A binder against this flavin reductase family protein has to cope with chemically mixed ground, where aromatic and aliphatic side chains lie among charged residues and exposed loop backbone. Covering the greasy parts risks burying polar groups, which then need new partners to replace the water they lose.

Target sequence: MVDPAEFRRCLGRFATGVTVVTTRSQDGGVLHAMTVNTLTSVSLNPPLVLFCASNQTRTLEIILESRVYAVNILSEEQKDLSDRFAGFGADEEDRFGGIDYTLALDSRCPIFPGCLGSLDCRLVDAYPGGDHQILVAEVVALSSTEGRPLLFYSSTYPRLE

Starting design, a 92-residue minibinder: NRSPGTIAGIYRDPSKMRIVLEELRRQLRSDAEKLGDEEAARLAEEVSALLDVLNDSDEALAAAAAFVREHAMKVFLNPESLPGFLDSVARQ

The predicted pose of the binder on its target:
């Protein structure tokens, strides 16, 4: 049986970008987000992506009800957003308080200025994957710009040279 | 001002922060043993010190929150795993 610590170490060798996935309640009154590095492209036609969320996350609950999310691909200048939505905004009752954002055209999910890319998504379906859900979505709008990405490697945030 | 049932509420509730710190220490100790990770061993001892004073003052709770902010990601598979754990603690 694979040891969990060794599994984490081995997977940490796979460097990734970092995103914040945003959503909103069905009535739009509650905004939620989580930091994610499991973004994966799935298909070009139709344009599909996925990410994985732990079964107990509040953001997952909201996505399953609203059936929308947006992906914000972070720049190296946005580590504070990554920290905040990974659960480190300890003293913020309003998780979006003090944060600039706009709303995605179709989903109305938050988009953060300064991101290298954004994906406006409609949930296609959610699949069980052990202690996580796999959330496949169709990308209905997007934007991107050049810049230096926020990277995640072995639980650190290295910089590109 | 407290918000029971939210992640922010953990950082204002010593009993919930205790649950977070105890799990973090358990995982750090496992990493120290299984991987020979000396930094994990050092951090586990820091968690023990934080736990000893956690209920003594708001400053002690804030120090625990800062420790979690700085180090918790070390023992999770990826960023997605931490919010799930924190949400589960917040609901207790």
């Amino acid at each position: 049986m694979v040891d969990p610590a060794e599994f984490r170490r081995c997977l940490g060798r796979f460097a990734t970008g970092v995103t914040v996935v945003t959503t909103r309640s069905q009535d739009g009154g509650v905004l939620h987000a989580m930091t994610v590095n499991t973004l994966t492209s799935v298909s070009l036609n139709p344009p599909l992506v996925l990410f994985c969320a732990s079964n107990q996350t509040r953001t997952l609950e909201i996505i399953l009800e609203s059936r929308v999310y947006a992906v914000n691909i972070l720049s190296e200048e946005q580590k504070d957003l990554s920290d905040r939505f990974a659960g480190f905004g300890a003293d913020e009752e309003d998780r979006f308080g003090g944060i600039d954002y706009t709303l995605a055209l179709d989903s109305r999910c938050p988009i953060f200025p300064g991101c290298l890319g954004s994906l406006d998504c409609r949930l296609v379906d959610a699949y069980p994957g052990g202690d996580h859900q796999i959330l496949v979505a169709e990308v209905v709008a997007l934007s991107s710009t050049e810049g230096r990405p926020l990277l995640f490697y072995s639980s650190t945030y290295p910089r590109l040279e | 001002n407290r918000s029971p049932g939210t992640i922010a509420g953990i950082y204002r509730d010593p009993s919930k922060m205790r649950i977070v710190l105890e799990e973090l220490r358990r995982q750090l100790r496992s990493d120290a043993e299984k991987l020979g990770d000396e930094e994990a061993a050092r951090l586990a001892e820091e968690v023990s010190a934080l736990l000893d004073v956690l209920n003594d003052s708001d400053e002690a709770l804030a120090a625990a929150a800062a420790f979690v902010r700085e180090h918790a990601m070390k023992v999770f598979l990826n960023p997605e795993s931490l919010p799930g754990f924190l949400d589960s603690v917040a609901r207790q």

All structures here were computed, and every effect on binding reflects how a prediction model rated the interface rather than a measurement.

## Variant 1: L77→F

L77→F came out level with the starting design in the prediction. Both side chains, in a binder loop, lay against the target's F7, R8 and L11, so the larger ring found no new partner. The starting design remained the working design.

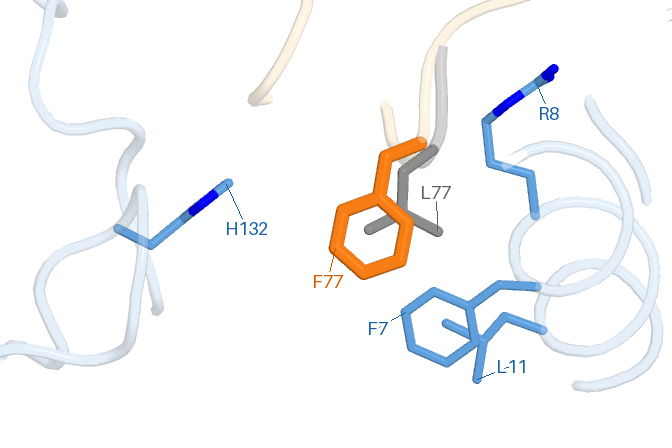
L77→F beside target F7, R8 and L11, with the old side chain gray, the new one orange and target residues blue. Dashes in these pictures mark polar contacts in a single prediction; some don't hold up in repeat predictions, and the text doesn't count them.

## Variant 2: D87→E

D87→E was predicted to bind more tightly and became the working design. In binder helix 5, glutamate kept aspartate's contact with target T57 and hydrogen bond to the R58 backbone, but stopped packing against R58. Elsewhere, binder N78 gained a hydrogen bond to target H132, while binder L77 and R91 lost contacts. The longer side chain may have let the helix settle differently, though the contacts offer no clear explanation.

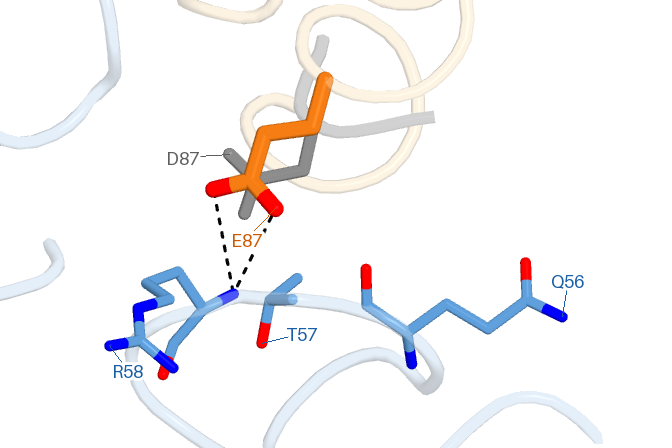
D87→E with target Q56, T57 and R58.

## Variant 3: R91→P

R91→P was far inferior by the score and was dropped. The arginine, near the end of binder helix 5, had only grazed target Q56, yet proline left the model unable to place the binder reliably. Proline lacks a backbone NH, so it may have disturbed the helix.

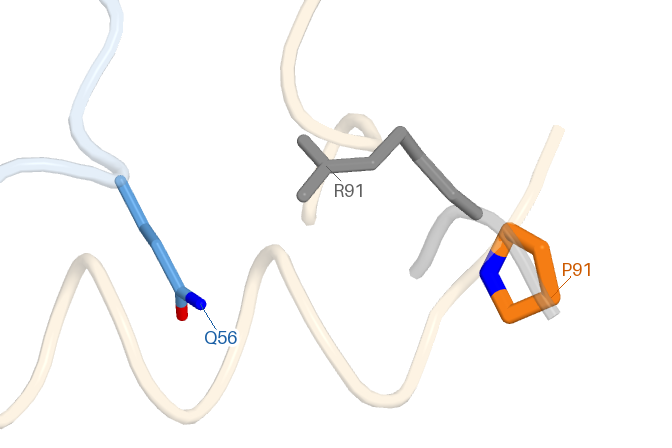
R91→P near target Q56.

## Variant 4: E87→N

E87→N fell far behind in the prediction, so glutamate stayed. Asparagine traded target T57 and the R58 backbone for packing and a backbone hydrogen bond at Q56, and other contacts reshuffled. Both acids tried at this binder position had engaged the R58 backbone, suggesting that a carboxylate suits the spot better than a neutral amide.

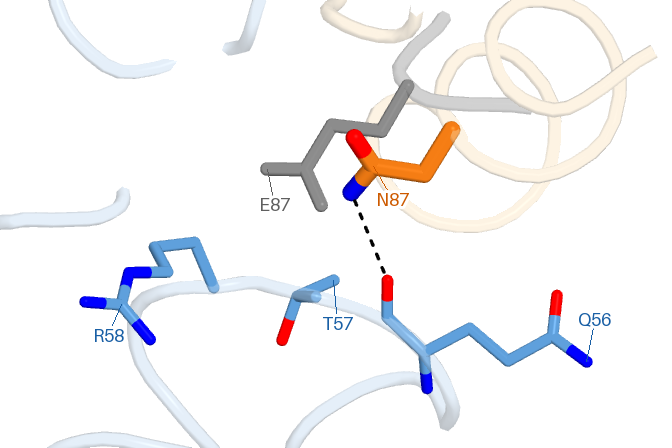
E87→N with target Q56, T57 and R58.

## Variant 5: P83→R

P83→R outperformed the working design in silico by a wide margin and replaced it. Proline, in binder helix 5, had merely brushed the target. Arginine lay against target M34 and T57, hydrogen-bonded to the F85 backbone and formed a salt bridge with E92. Its long stem and charged tip plausibly served both the nonpolar and polar parts of this patch, and removing a helical proline may also have helped.

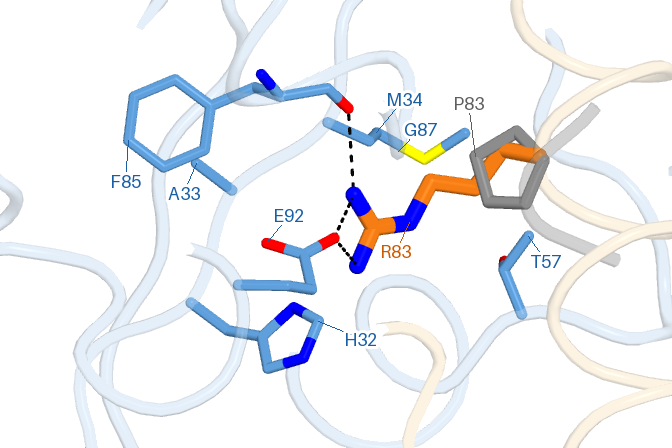
P83→R among target M34, T57, F85 and E92.

## Variant 6: L86→N

With L86→N, predicted binding was much weaker, and leucine was retained. It had rested against target G87 from binder helix 5, whereas the asparagine variant had no dependable docked position. Glycine leaves room for close nonpolar packing, which a polar amide with low helix propensity probably could not maintain.

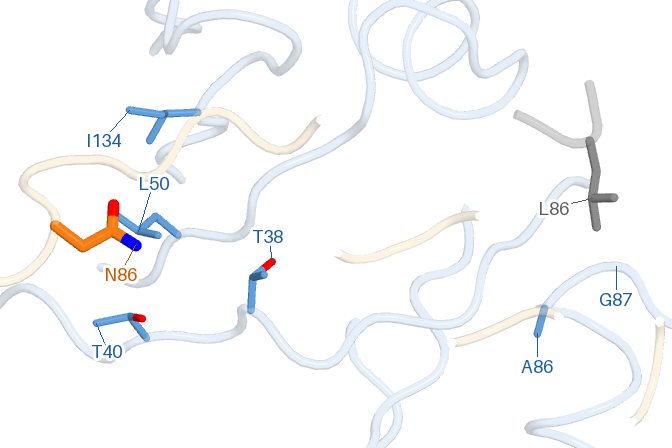
L86→N, laid onto the earlier design's pose, near target A86 and G87.

## Variant 7: E80→D

E80→D made no real difference to the score and was not kept. Glutamate, in binder helix 5, had touched target M34, V36 and T38, hydrogen-bonding to T38 and the N37 and T38 backbone. The shorter acid kept M34 and bonded instead to H132 and the S54 backbone, apparently a fair exchange.

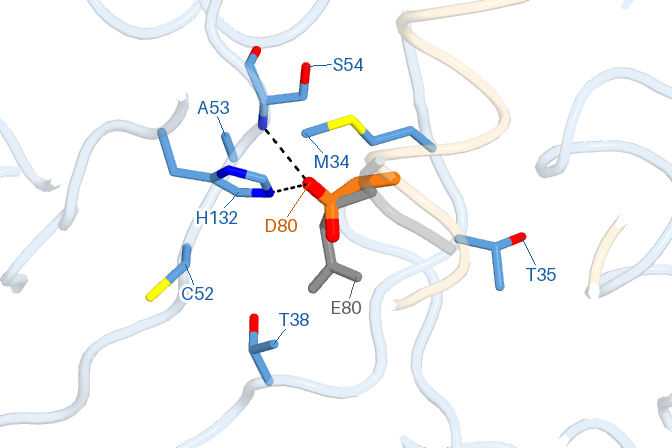
E80→D with target M34, T38, S54 and H132.

## Variant 8: P79→F

P79→F came out ahead in the prediction and was carried forward. Proline, early in binder helix 5, had contacted only target T35 and N37. Phenylalanine added V18, A86, F152 and Y157, and its backbone hydrogen-bonded to N37. The ring appeared to fill a largely hydrophobic pocket, outweighing the loss of a hydrogen bond between the binder's M73 backbone and target S155.

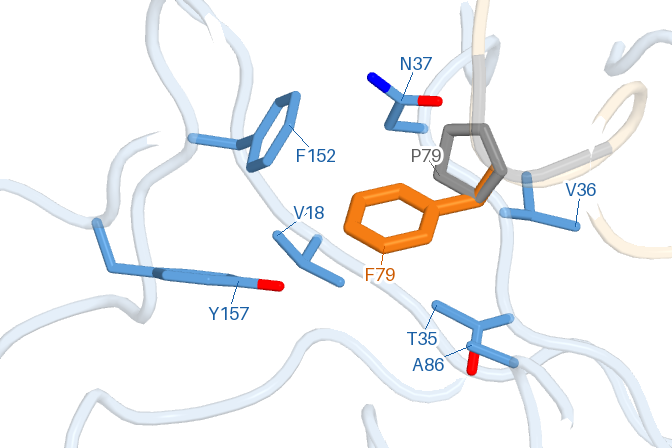
P79→F among target V18, T35, N37, A86, F152 and Y157.

## Variant 9: Q27→E

Q27→E tied with the working design in silico and was set aside. In binder helix 2, it turned a glancing contact with target R8 into a salt bridge. That arginine had already been paired with binder D31, so a second acid may have had little to add.

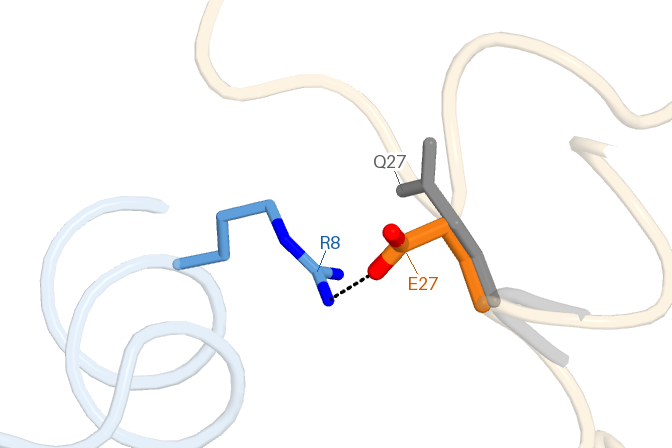
Q27→E beside target R8.

## Variant 10: F76→Y

Predicted binding was essentially unchanged by F76→Y, and phenylalanine stayed. Either ring in this binder loop only skimmed target R8, and the added hydroxyl found no target partner.

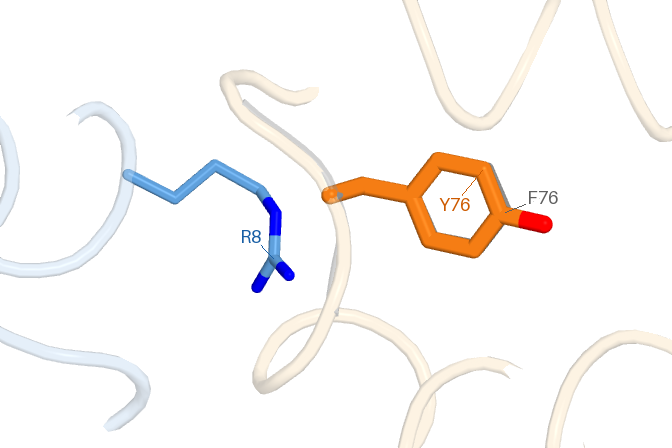
F76→Y beside target R8.

## Variant 11: F79→K

F79→K underperformed in silico and was discarded. Lysine still touched target T35, N37 and F152, added V36 and hydrogen-bonded to Y157, but it lost V18 and A86 and no longer packed against Y157. A flexible, charged chain was probably a poorer filling for this pocket than a ring.

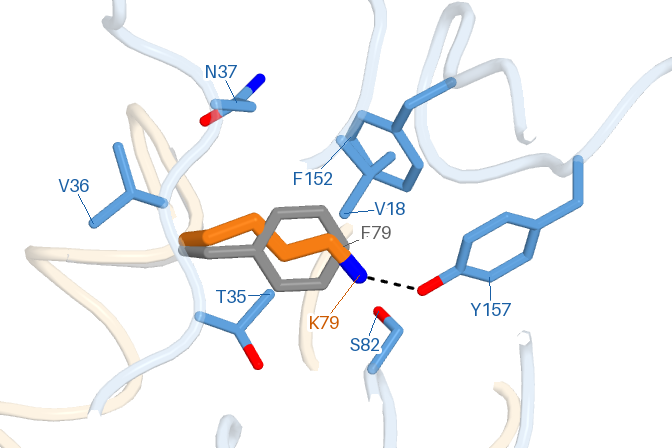
F79→K among target V18, T35, N37, F152 and Y157.

## Variant 12: M73→L

M73→L was neither superior nor inferior by the score, so methionine remained. Leucine, in binder helix 4, kept the contact with target F152 and added F88. Either nonpolar side chain seemed adequate against these aromatics.

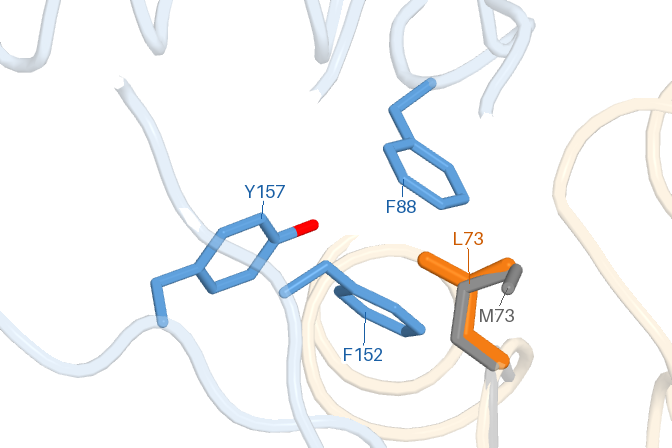
M73→L with target F88 and F152.

## Variant 13: I7→S

I7→S left the prediction about where it was and was not adopted. Isoleucine, in binder helix 1, had packed against target G87, while serine hydrogen-bonded to that residue's backbone. The new bond may have offset the lost packing.

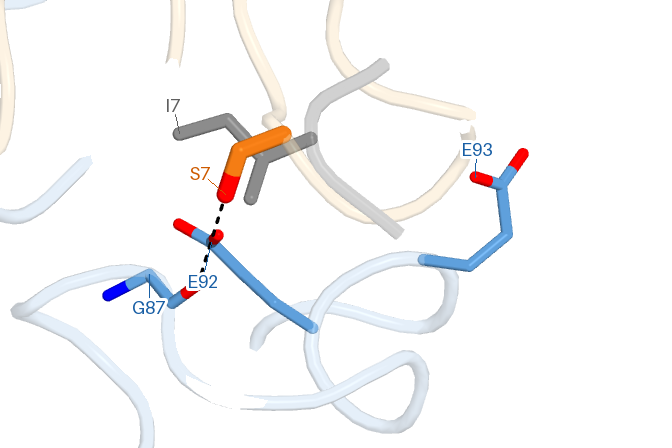
I7→S near target G87.

## Variant 14: R69→E

R69→E was predicted to bind about as tightly as the working design, which stood. In binder helix 4, the substitution replaced a salt bridge to target D83 with a nearby like charge, while contact with target F88 survived. The contacts do not explain this tolerance, although water may have screened the charges.

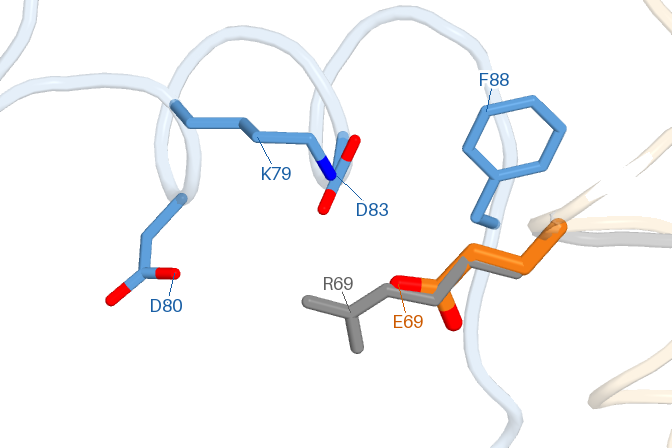
R69→E with target D83 and F88.

## Variant 15: E80→R

The score rated E80→R as far inferior, and the binder kept its glutamate. Arginine hydrogen-bonded to target T38 and H132 and still touched C52, but lost M34, V36, A53 and the bonds to the N37 and T38 backbone. Backbone NH groups need an acceptor, which either acid could supply and arginine's side chain could not. Its bulk may also have hurt.

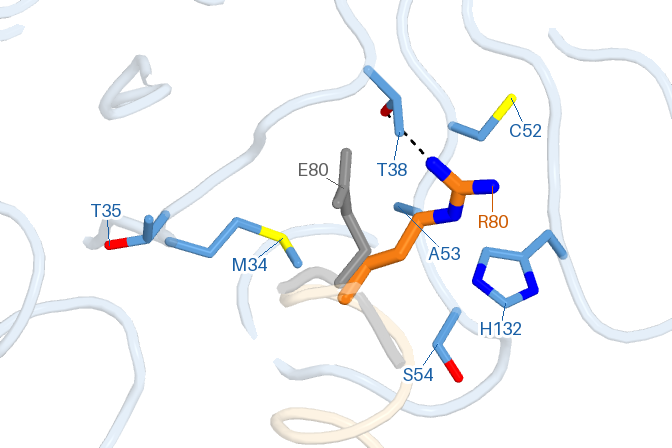
E80→R among target M34, T38, C52, A53 and H132.

## Variant 16: N78→D

N78→D finished even in the prediction and was not taken up. This binder loop residue stayed against target T38 and gained a hydrogen bond to H132, while binder E80 lost touch with target M34 and C52. The changes may have cancelled out.

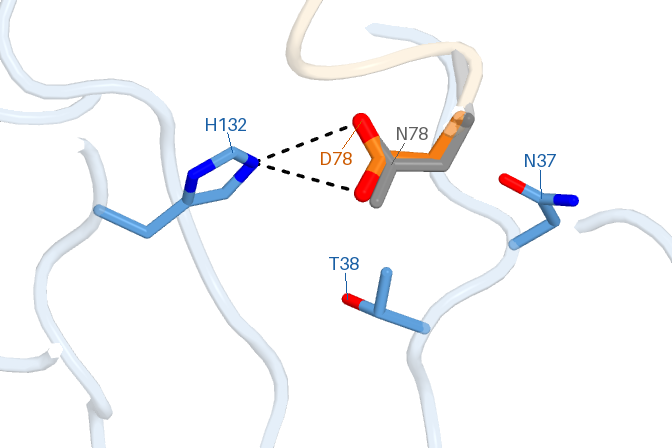
N78→D with target T38 and H132.

## The final design and what the predictions favor

The best design carried P79→F/P83→R/D87→E. It was far superior to the start by the score, with a confidently predicted interface.

Final sequence: NRSPGTIAGIYRDPSKMRIVLEELRRQLRSDAEKLGDEEAARLAEEVSALLDVLNDSDEALAAAAAFVREHAMKVFLNFESLRGFLESVARQ

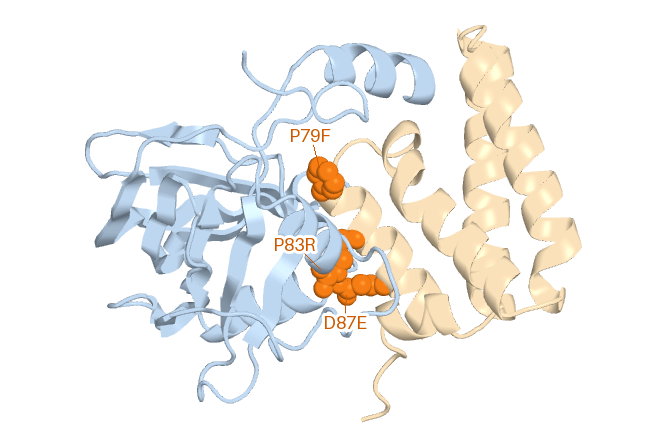
The final complex, with the target pale blue, the binder pale orange and side chains differing from the start as orange spheres.

The predictions favor an interface centered on binder helix 5. Position 79 did best with an aromatic ring against target V18, F152 and Y157, and 80 with either acid, within reach of target backbone. Position 83 favored arginine, which reached target backbone carbonyls and an acidic loop (E92 at first, D94 in the final model). Leucine suited 86, against target G87, and glutamate suited 87, at the target's R58 backbone.

Around this core, binder positions 73 and 77 accepted alternative hydrophobic residues, while the substitutions tried at 7, 27, 69, 76 and 78 mattered little, even when they made or broke a salt bridge. The choices the predictions argue against are positive charge at 79 or 80, asparagine at 86 or 87, and proline at 79, 83 or 91.